Side-chain replacements in a minibinder against a Nocardioides HARE-type domain protein

The starting design was an 83-residue helical minibinder set against an HTH HARE-type domain-containing protein from Nocardioides, whose sequence here may be just one domain. Nothing was measured: the structures and binding outcomes are all predictions.

Target: MPMPPPNPTTDGRSDPQTRHEVQQVVRALREEGPAPVTRLEEVLGARFWDDGRFEHAVAVALTEGLVRRGTDGALASS

Starting design: SDEEEIKELLREFEAGGFPKYLRRAFREYLDLLRSGDFEGFEKFRDFIERTAKYALSDEEFKKFMKIHKKVEKLYEKLKKKEQ

Predicted structure:
């Protein structure tokens, strides 16, 4: 049985906040190079974001092909 | 007063149009000065400069750094009072 997909939060991807957050993720990876999610959380101050917003921004970045996941699981800018 | 300066810096930052999470981080940053936790302030400084660099456009970062320079001046003033 396939596992159900995660239920994404429904908020507008054209929302200026979401677009800005996605660009932060991309910019951080561009400057830091490939990095695990935990490093990205650290440098972007994910603990100060509203619950779920950092994870959503990463998910959107991956879905849009702006970020990729390497074989070791680290994230990188595309 | 020092407390008035901190309040003024917070007002300036909150009016600057920065992302909510950066405003939260900035509040914690100023709380470290208010409490006299200068070691904590110095560590947080490295963090907030880096996160602002990634969060902000070049224009927004210039605006952030103008405010940040004022915070550093206040820090130097408070640190001298503690010595």
């Amino acid at each position: 049985m396939p596992m159900p997909p995660p239920n994404p939060t429904t908020d507008g991807r054209s929302d200026p906040q979401t677009r800005h957050e996605v660009q932060q993720v991309v910019r951080a990876l561009r400057e830091e190079g490939p990095a695990p999610v935990t490093r990205l959380e650290e440098v972007l101050g994910a603990r100060f974001w509203d619950d779920g917003r950092f994870e959503h921004a990463v998910a959107v970045a991956l879905t849009e092909g702006l970020v990729r996941r390497g074989t070791d699981g680290a994230l990188a800018s595309s | 007063s020092d407390e008035e300066e901190i309040k003024e810096l917070l007002r300036e930052f909150e009016a600057g149009g920065f992302p909510k999470y950066l405003r939260r981080a900035f509040r914690e940053y100023l709380d470290l000065l208010r409490s006299g936790d200068f070691e904590g302030f110095e560590k947080f400084r490295d963090f907030i400069e880096r996160t602002a660099k990634y969060a902000l456009s070049d224009e927004e970062f210039k605006k952030f750094m103008k405010i940040h320079k004022k915070v550093e001046k206040l820090y130097e003033k408070l640190k001298k009072k503690e010595q």

The binder met the target mainly through its second and third helices. Binder Y21, R24, A25, E28, F44 and F47 surrounded target F48, while binder K20 and R24 formed salt bridges with target D50, and binder E28 with target R47. Further along, binder Y54 lay against target A28, E31, E32, V43 and L44, and the backbone of binder A55 and L56 hydrogen-bonded to target H20 and R27, respectively.

A script chose the replacements, all in the binder. Each variant was built on and compared with the baseline, meaning the best design up to that point.

1. With Y54→K, the binder was predicted to bind far worse. The tyrosine, on helix 3, had rested against target A28, V43 and L44 and hydrogen-bonded to target E32. Lysine might seem a natural partner for the nearby glutamates, but the complex could not be modelled reliably. A thin, charged chain probably made a poor cover for the nonpolar part of this patch.

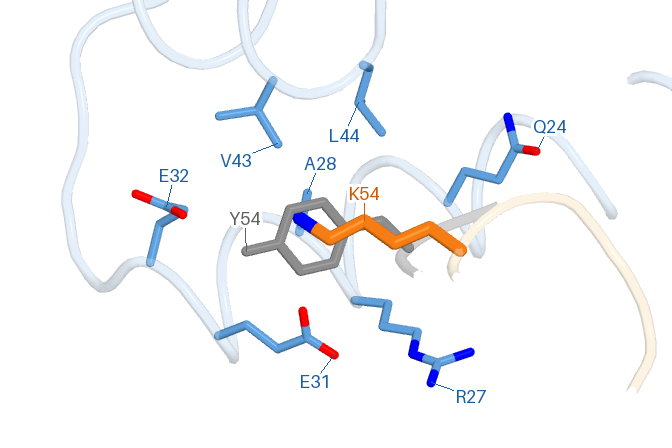
Y54→K near target A28, E31, E32, V43 and L44, with the old side chain gray, the new one orange and target residues blue. Here and below, any dashes link polar atoms that lie close in one sampled model; the description keeps to bonds found in a majority of the models.

2. The Y54→F variant looked like a worse binder than the baseline in the prediction. The ring still lay against target A28, E31, V43 and L44 and now touched R27, but without the hydroxyl it lost its hold on target E32. That suggested tyrosine's polar tip added something at the acidic edge of the patch.

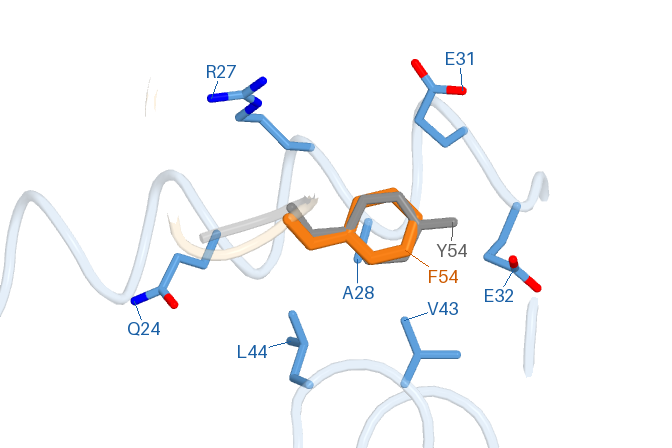
Y54→F beside target R27, A28, E31, E32, V43 and L44.

3. L56→Y, in the loop after helix 3, yielded a looser predicted binder. Leucine's backbone had hydrogen-bonded to target R27, whereas tyrosine found no lasting partner. Binder A55 also lost its bond to target H20, binder Y21 its packing against target Q24, and binder Y54 its packing against target E32. The larger ring may have shifted this whole end of the interface.

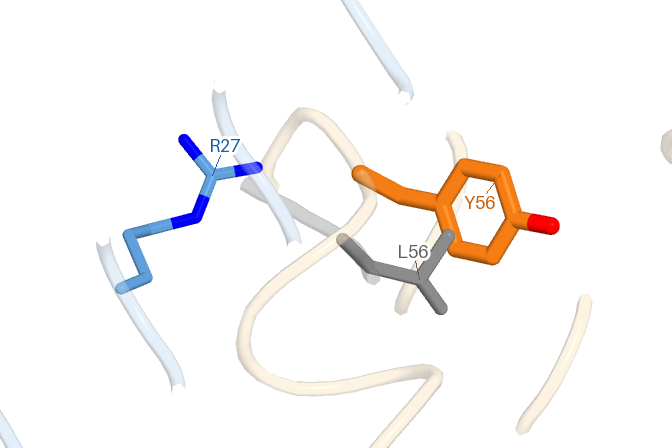
L56→Y with target R27.

4. When Y21→F, R24→W and L56→I were made together, predicted binding was far worse. No dependable arrangement of the two proteins emerged. The replacements removed the hydroxyl with which binder Y21 could bond to target Q24, took away the charge that paired binder R24 with target D50, and altered the loop beside target R27. The loss could not be assigned to any one of them.

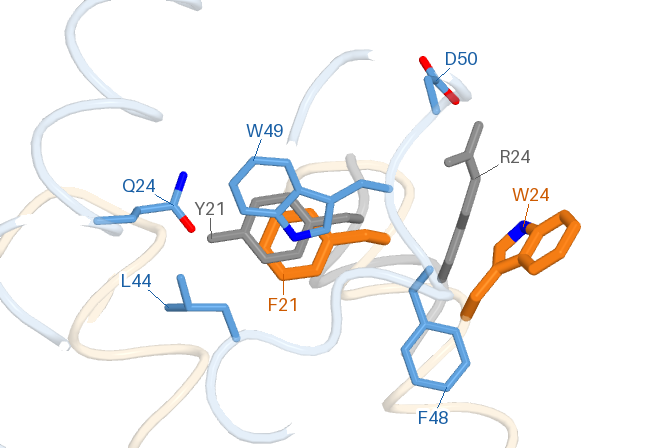
Y21→F and R24→W near target Q24, F48, W49 and D50.

5. The A55→N variant came out as a far worse predicted binder. Alanine, at the end of helix 3, had sat against target Q24 with its backbone bonded to target H20. The asparagine complex was too uncertain to read, but a plausible explanation was that the close backbone approach left little room for a larger, polar side chain.

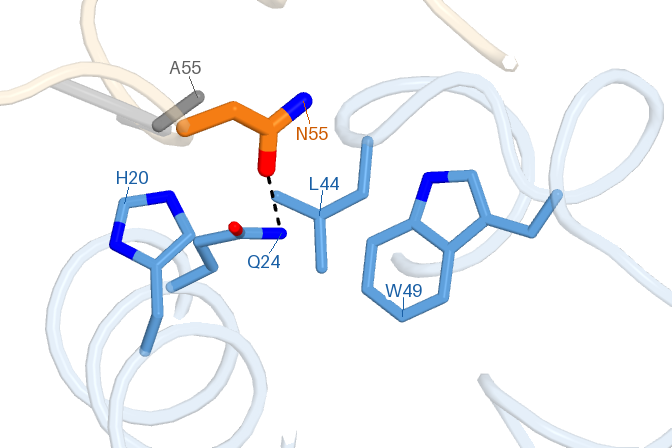
A55→N near target H20, Q24, L44 and W49.

6. Y54→M gave a binder expected to hold the target more loosely. Methionine still reached target A28 and V43, but lost tyrosine's contacts with target E31, E32 and L44. Being hydrophobic was apparently not enough, since a narrow, flexible chain covered less of the surface than the ring had.

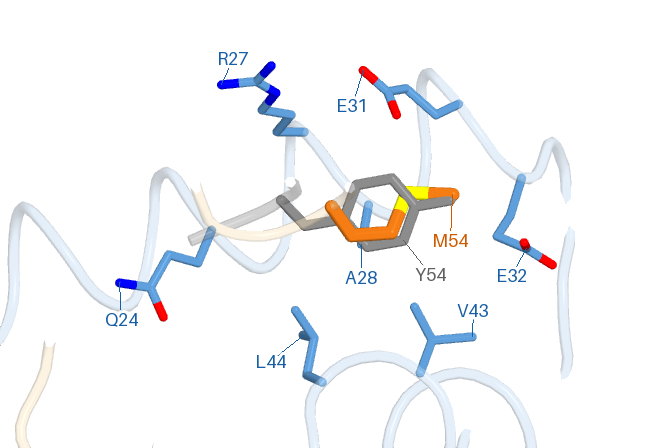
Y54→M among target A28, E31, E32, V43 and L44.

7. With R24→Y on helix 2, the binder was predicted to bind worse. Arginine had lain along target F48, hydrogen-bonded to its backbone and formed a salt bridge with target D50. Tyrosine could in principle stack on a phenylalanine, but had no charge to offer the aspartate. Its placement remained uncertain, so that explanation rested on chemistry alone.

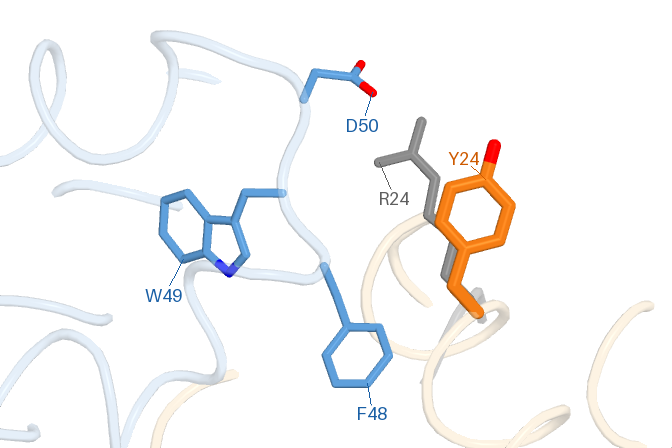
R24→Y near target F48, W49 and D50.

8. The Y21→W variant, also on helix 2, looked weaker than the baseline in the prediction. Tryptophan stayed against target F48 and W49 but lost tyrosine's hydrogen bond and packing with target Q24. Binder R24 also stopped lying against target F48, which hinted that the bulkier ring was crowding its neighbours.

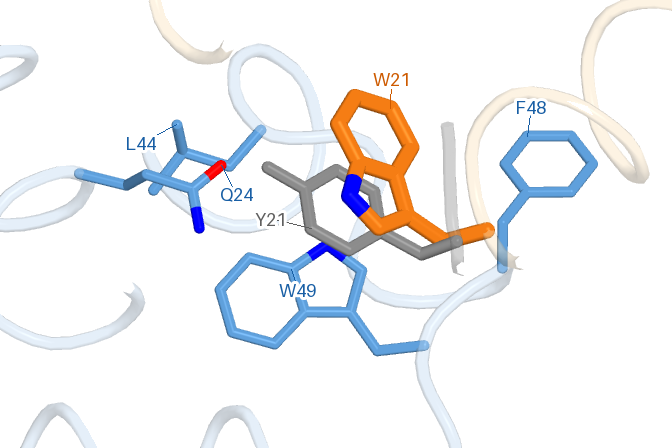
Y21→W beside target Q24, F48 and W49.

9. F44→Y, K53→A and A55→R, applied together on helix 3, yielded a far looser predicted binder. Binder F44 had touched target F48, K53 had only grazed target R27 and E31, and A55 had fitted against target Q24. The variant had no trustworthy bound structure. Enlarging position 55 echoed the asparagine result, though the other replacements could have contributed too.

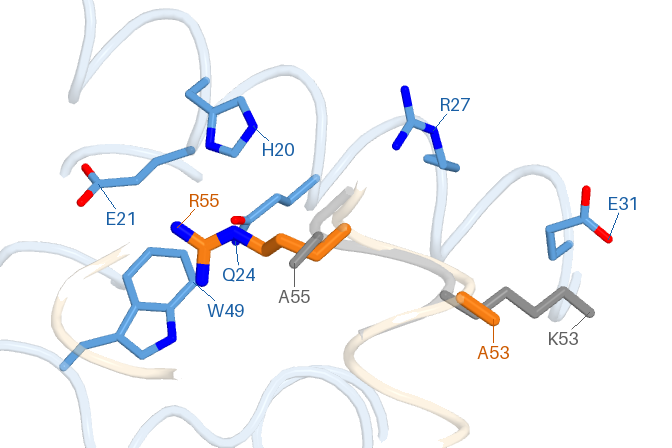
A55→R and K53→A, with the variant laid onto the baseline's pose, near target H20, Q24, R27 and E31.

10. Once E28→I, R50→K and Y54→F were combined, the binder was expected to bind far worse. Binder E28 had paired with target R47, binder R50 with target E32, and binder Y54 had hydrogen-bonded to that same glutamate. The new contacts could not be established. Y54→F alone had cost less, so the other replacements probably added to the loss, though their shares were unknown.

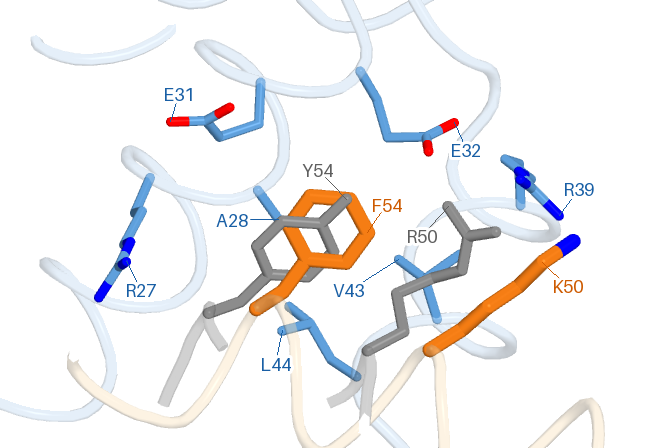
Y54→F and R50→K near target E31, E32, R39 and V43.

11. The variant with E3→D, E8→A and K66→A looked like a better predicted binder and became the baseline. Positions 3 and 8 lay on helix 1 and position 66 on helix 4, and none engaged the target consistently before or after. The contacts therefore did not explain the gain. Alanine favors helices and might have steadied the fold, but no replacement was tested separately.

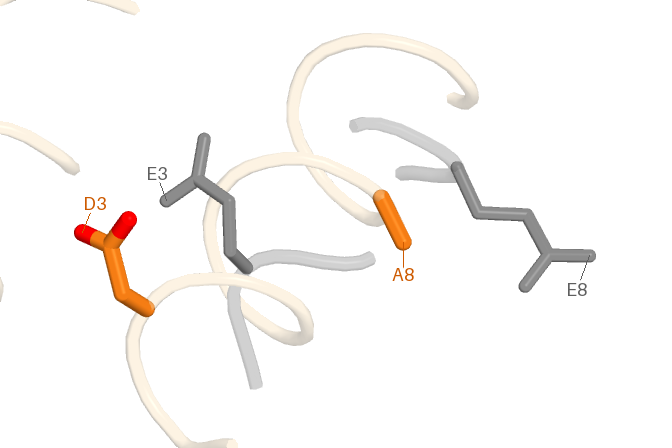
E3→D and E8→A, with no target residue close enough to be drawn.

12. R24→V, applied to this new baseline, yielded a far looser predicted binder. The modelling did not settle on a convincing complex. Valine is short and uncharged, so it could reproduce neither arginine's side-chain bond to the backbone of target F48 nor its salt bridge with target D50. Its branched shape also tends to suit helices poorly.

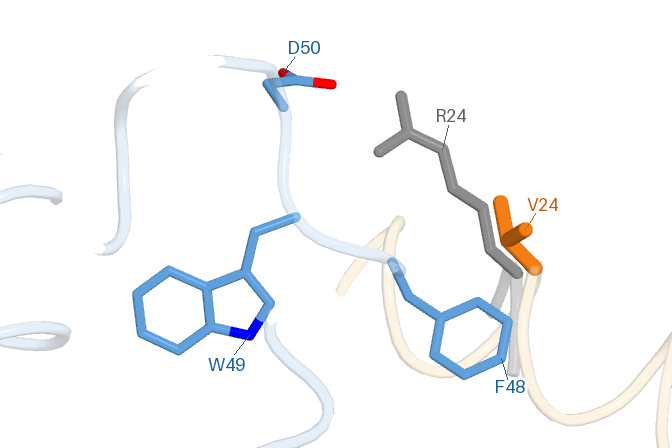
R24→V near target F48, W49 and D50.

13. With R24→M, predicted binding was far worse. Methionine kept much of arginine's length, yet it only brushed target F48, and both the hydrogen bond and the salt bridge to target D50 were gone. Taken with tyrosine and valine, this pointed to arginine's charged, hydrogen-bonding tip as the feature that mattered.

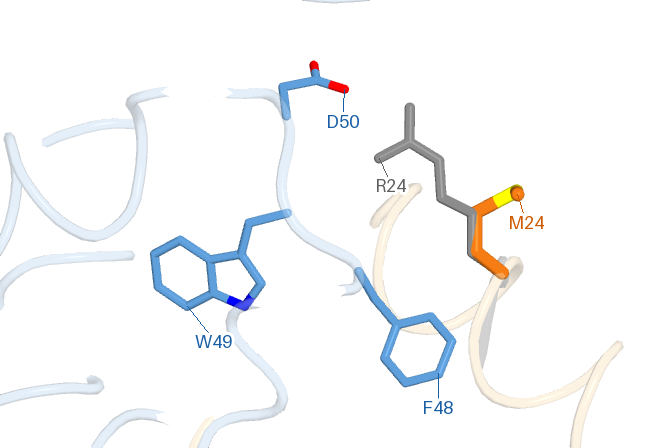
R24→M beside target F48, W49 and D50.

14. The Y54→L variant appeared to be a worse binder than the baseline in the calculation. Here tyrosine had bonded to target R27 through its backbone and to target E32 through its side chain, while covering target A28, E31, V43 and L44. Leucine touched only target R27 and A28, and seemed too short to span the patch.

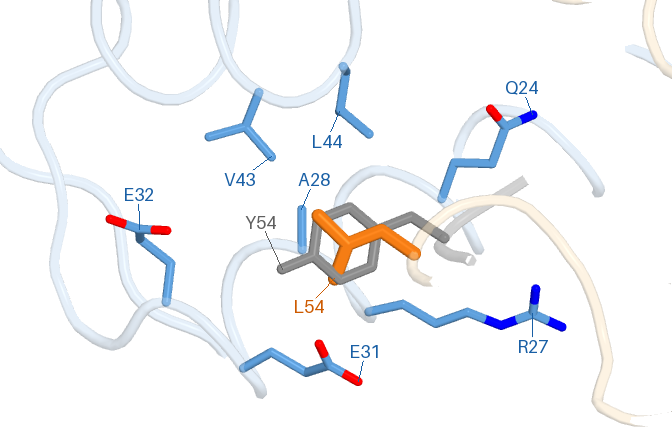
Y54→L among target R27, A28, E32, V43 and L44.

15. Y21→L, F44→Y and Y54→G together gave a far looser predicted binder. Positions 21 and 44 both bordered target F48, and glycine removed the side chain that had covered target A28, V43 and L44. No credible binding geometry was found. Losing Y54 was a likely contributor, given the earlier variants there, but the combination did not isolate it.

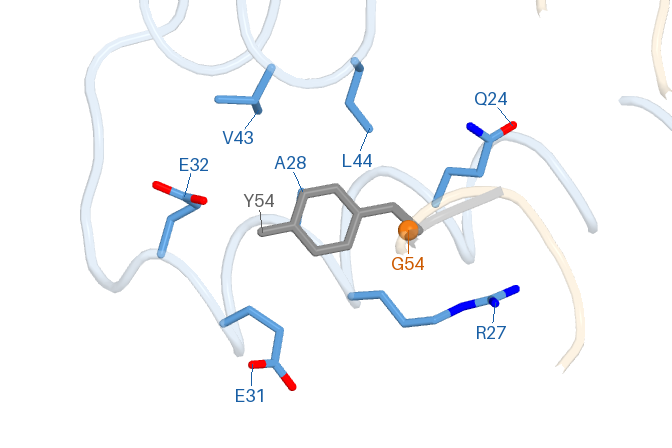
Y54→G, with the variant laid onto the baseline's pose, near target A28, E32, V43 and L44.

16. With Y21→S, the binder was predicted to bind far better, and this replacement was carried forward. Serine gave up tyrosine's contacts with target Q24 but still touched target F48 and W49. Binder P19 also regained a contact with target H20 that the starting design had made. Since tryptophan had also lost Q24 and fared worse, size seemed the likelier explanation: a small residue may have let the surfaces settle together more comfortably.

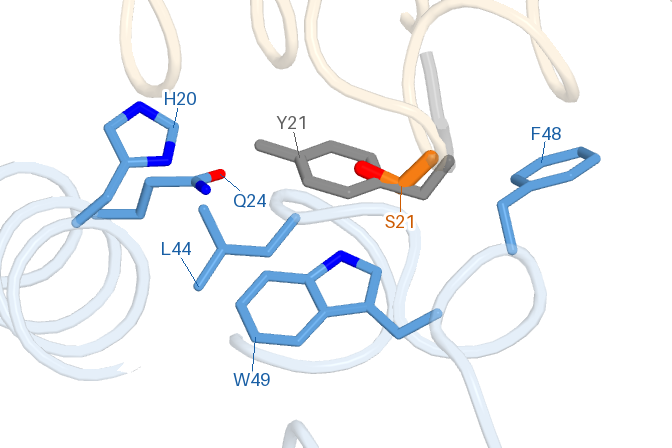
Y21→S near target H20, Q24, F48 and W49.

17. The T51→A variant looked like a better binder in the prediction and became the next baseline. Threonine, on helix 3, had hydrogen-bonded to the backbone of target V43, whereas alanine made only a glancing contact with that residue. The contacts alone did not account for the improvement. Alanine's smaller size or stronger helix preference may have outweighed the lost bond.

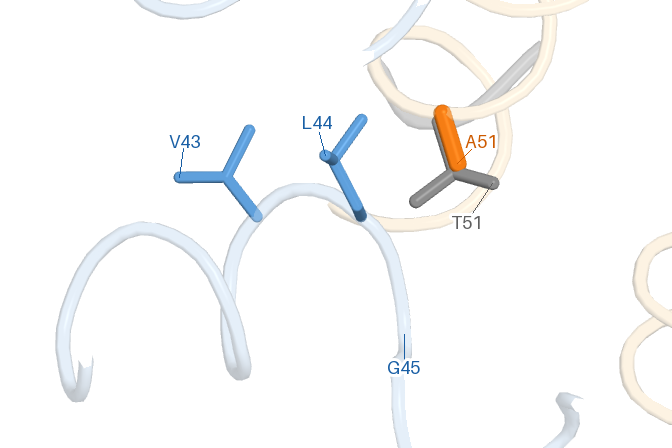
T51→A beside target V43, L44 and G45.

18. R50→E yielded a binder predicted to be about equivalent to the baseline, and it was not kept. Arginine had formed a salt bridge with target E32 while sitting near the positive target R39. Glutamate still lay against target V43 but now faced E32 with the same charge, and binder Y54 lost its hydrogen bond to E32. Relief of the repulsion from target R39 may have offset those losses.

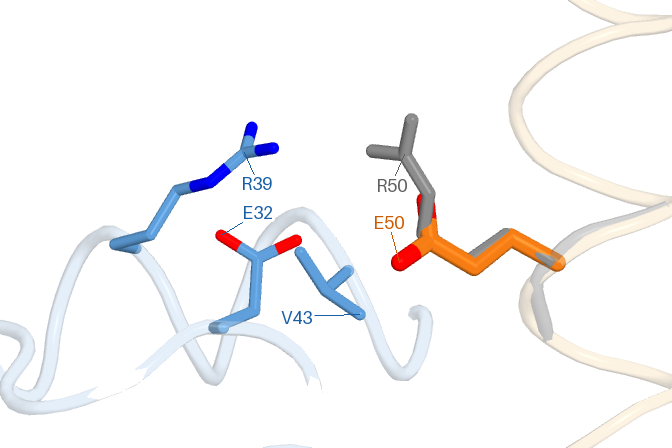
R50→E near target E32, R39 and V43.

The best design overall came from variant 17 and carried E3→D, E8→A, Y21→S, T51→A and K66→A. It was predicted to bind far better than the starting design, and its interface was modelled with confidence.

Final design: SDDEEIKALLREFEAGGFPKSLRRAFREYLDLLRSGDFEGFEKFRDFIERAAKYALSDEEFKKFMAIHKKVEKLYEKLKKKEQ

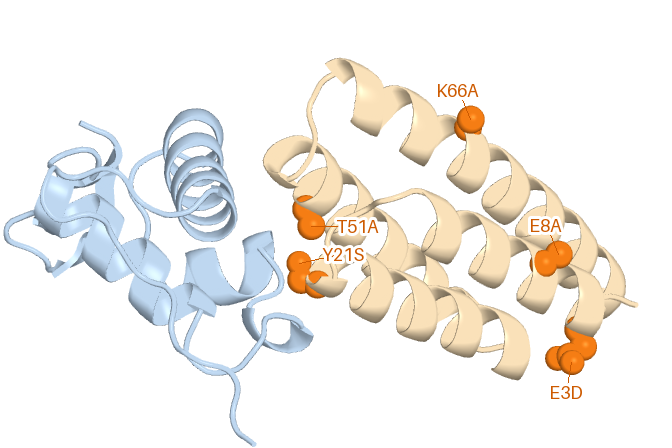
The whole final complex, with the target pale blue, the binder pale orange and the side chains that differ from the start as orange spheres.

For this target, the predictions favored arginine at binder position 24, lying along target F48 and pairing with target D50, and tyrosine at binder position 54, spanning target A28, V43 and L44 out to E32. Every alternative tried at either position fared worse. Binder A25, F44 and F47 completed the nonpolar surround of target F48, and binder K20 and E28 supplied salt bridges to target D50 and R47, although none of these was tested alone.

Elsewhere the predictions favored small side chains: serine at binder position 21 and alanine at 51 and 55, with leucine retained at 56. The replacements to avoid were uncharged residues at 24, loss of the tyrosine at 54, and extra bulk at 21, 55 or 56. Binder position 50, between opposite target charges, tolerated either arginine or glutamate. Individual hydrogen bonds were an unreliable guide, since predicted binding improved as those from binder Y21 and T51 were given up, and held steady in a variant that lacked the one from binder Y54 to target E32.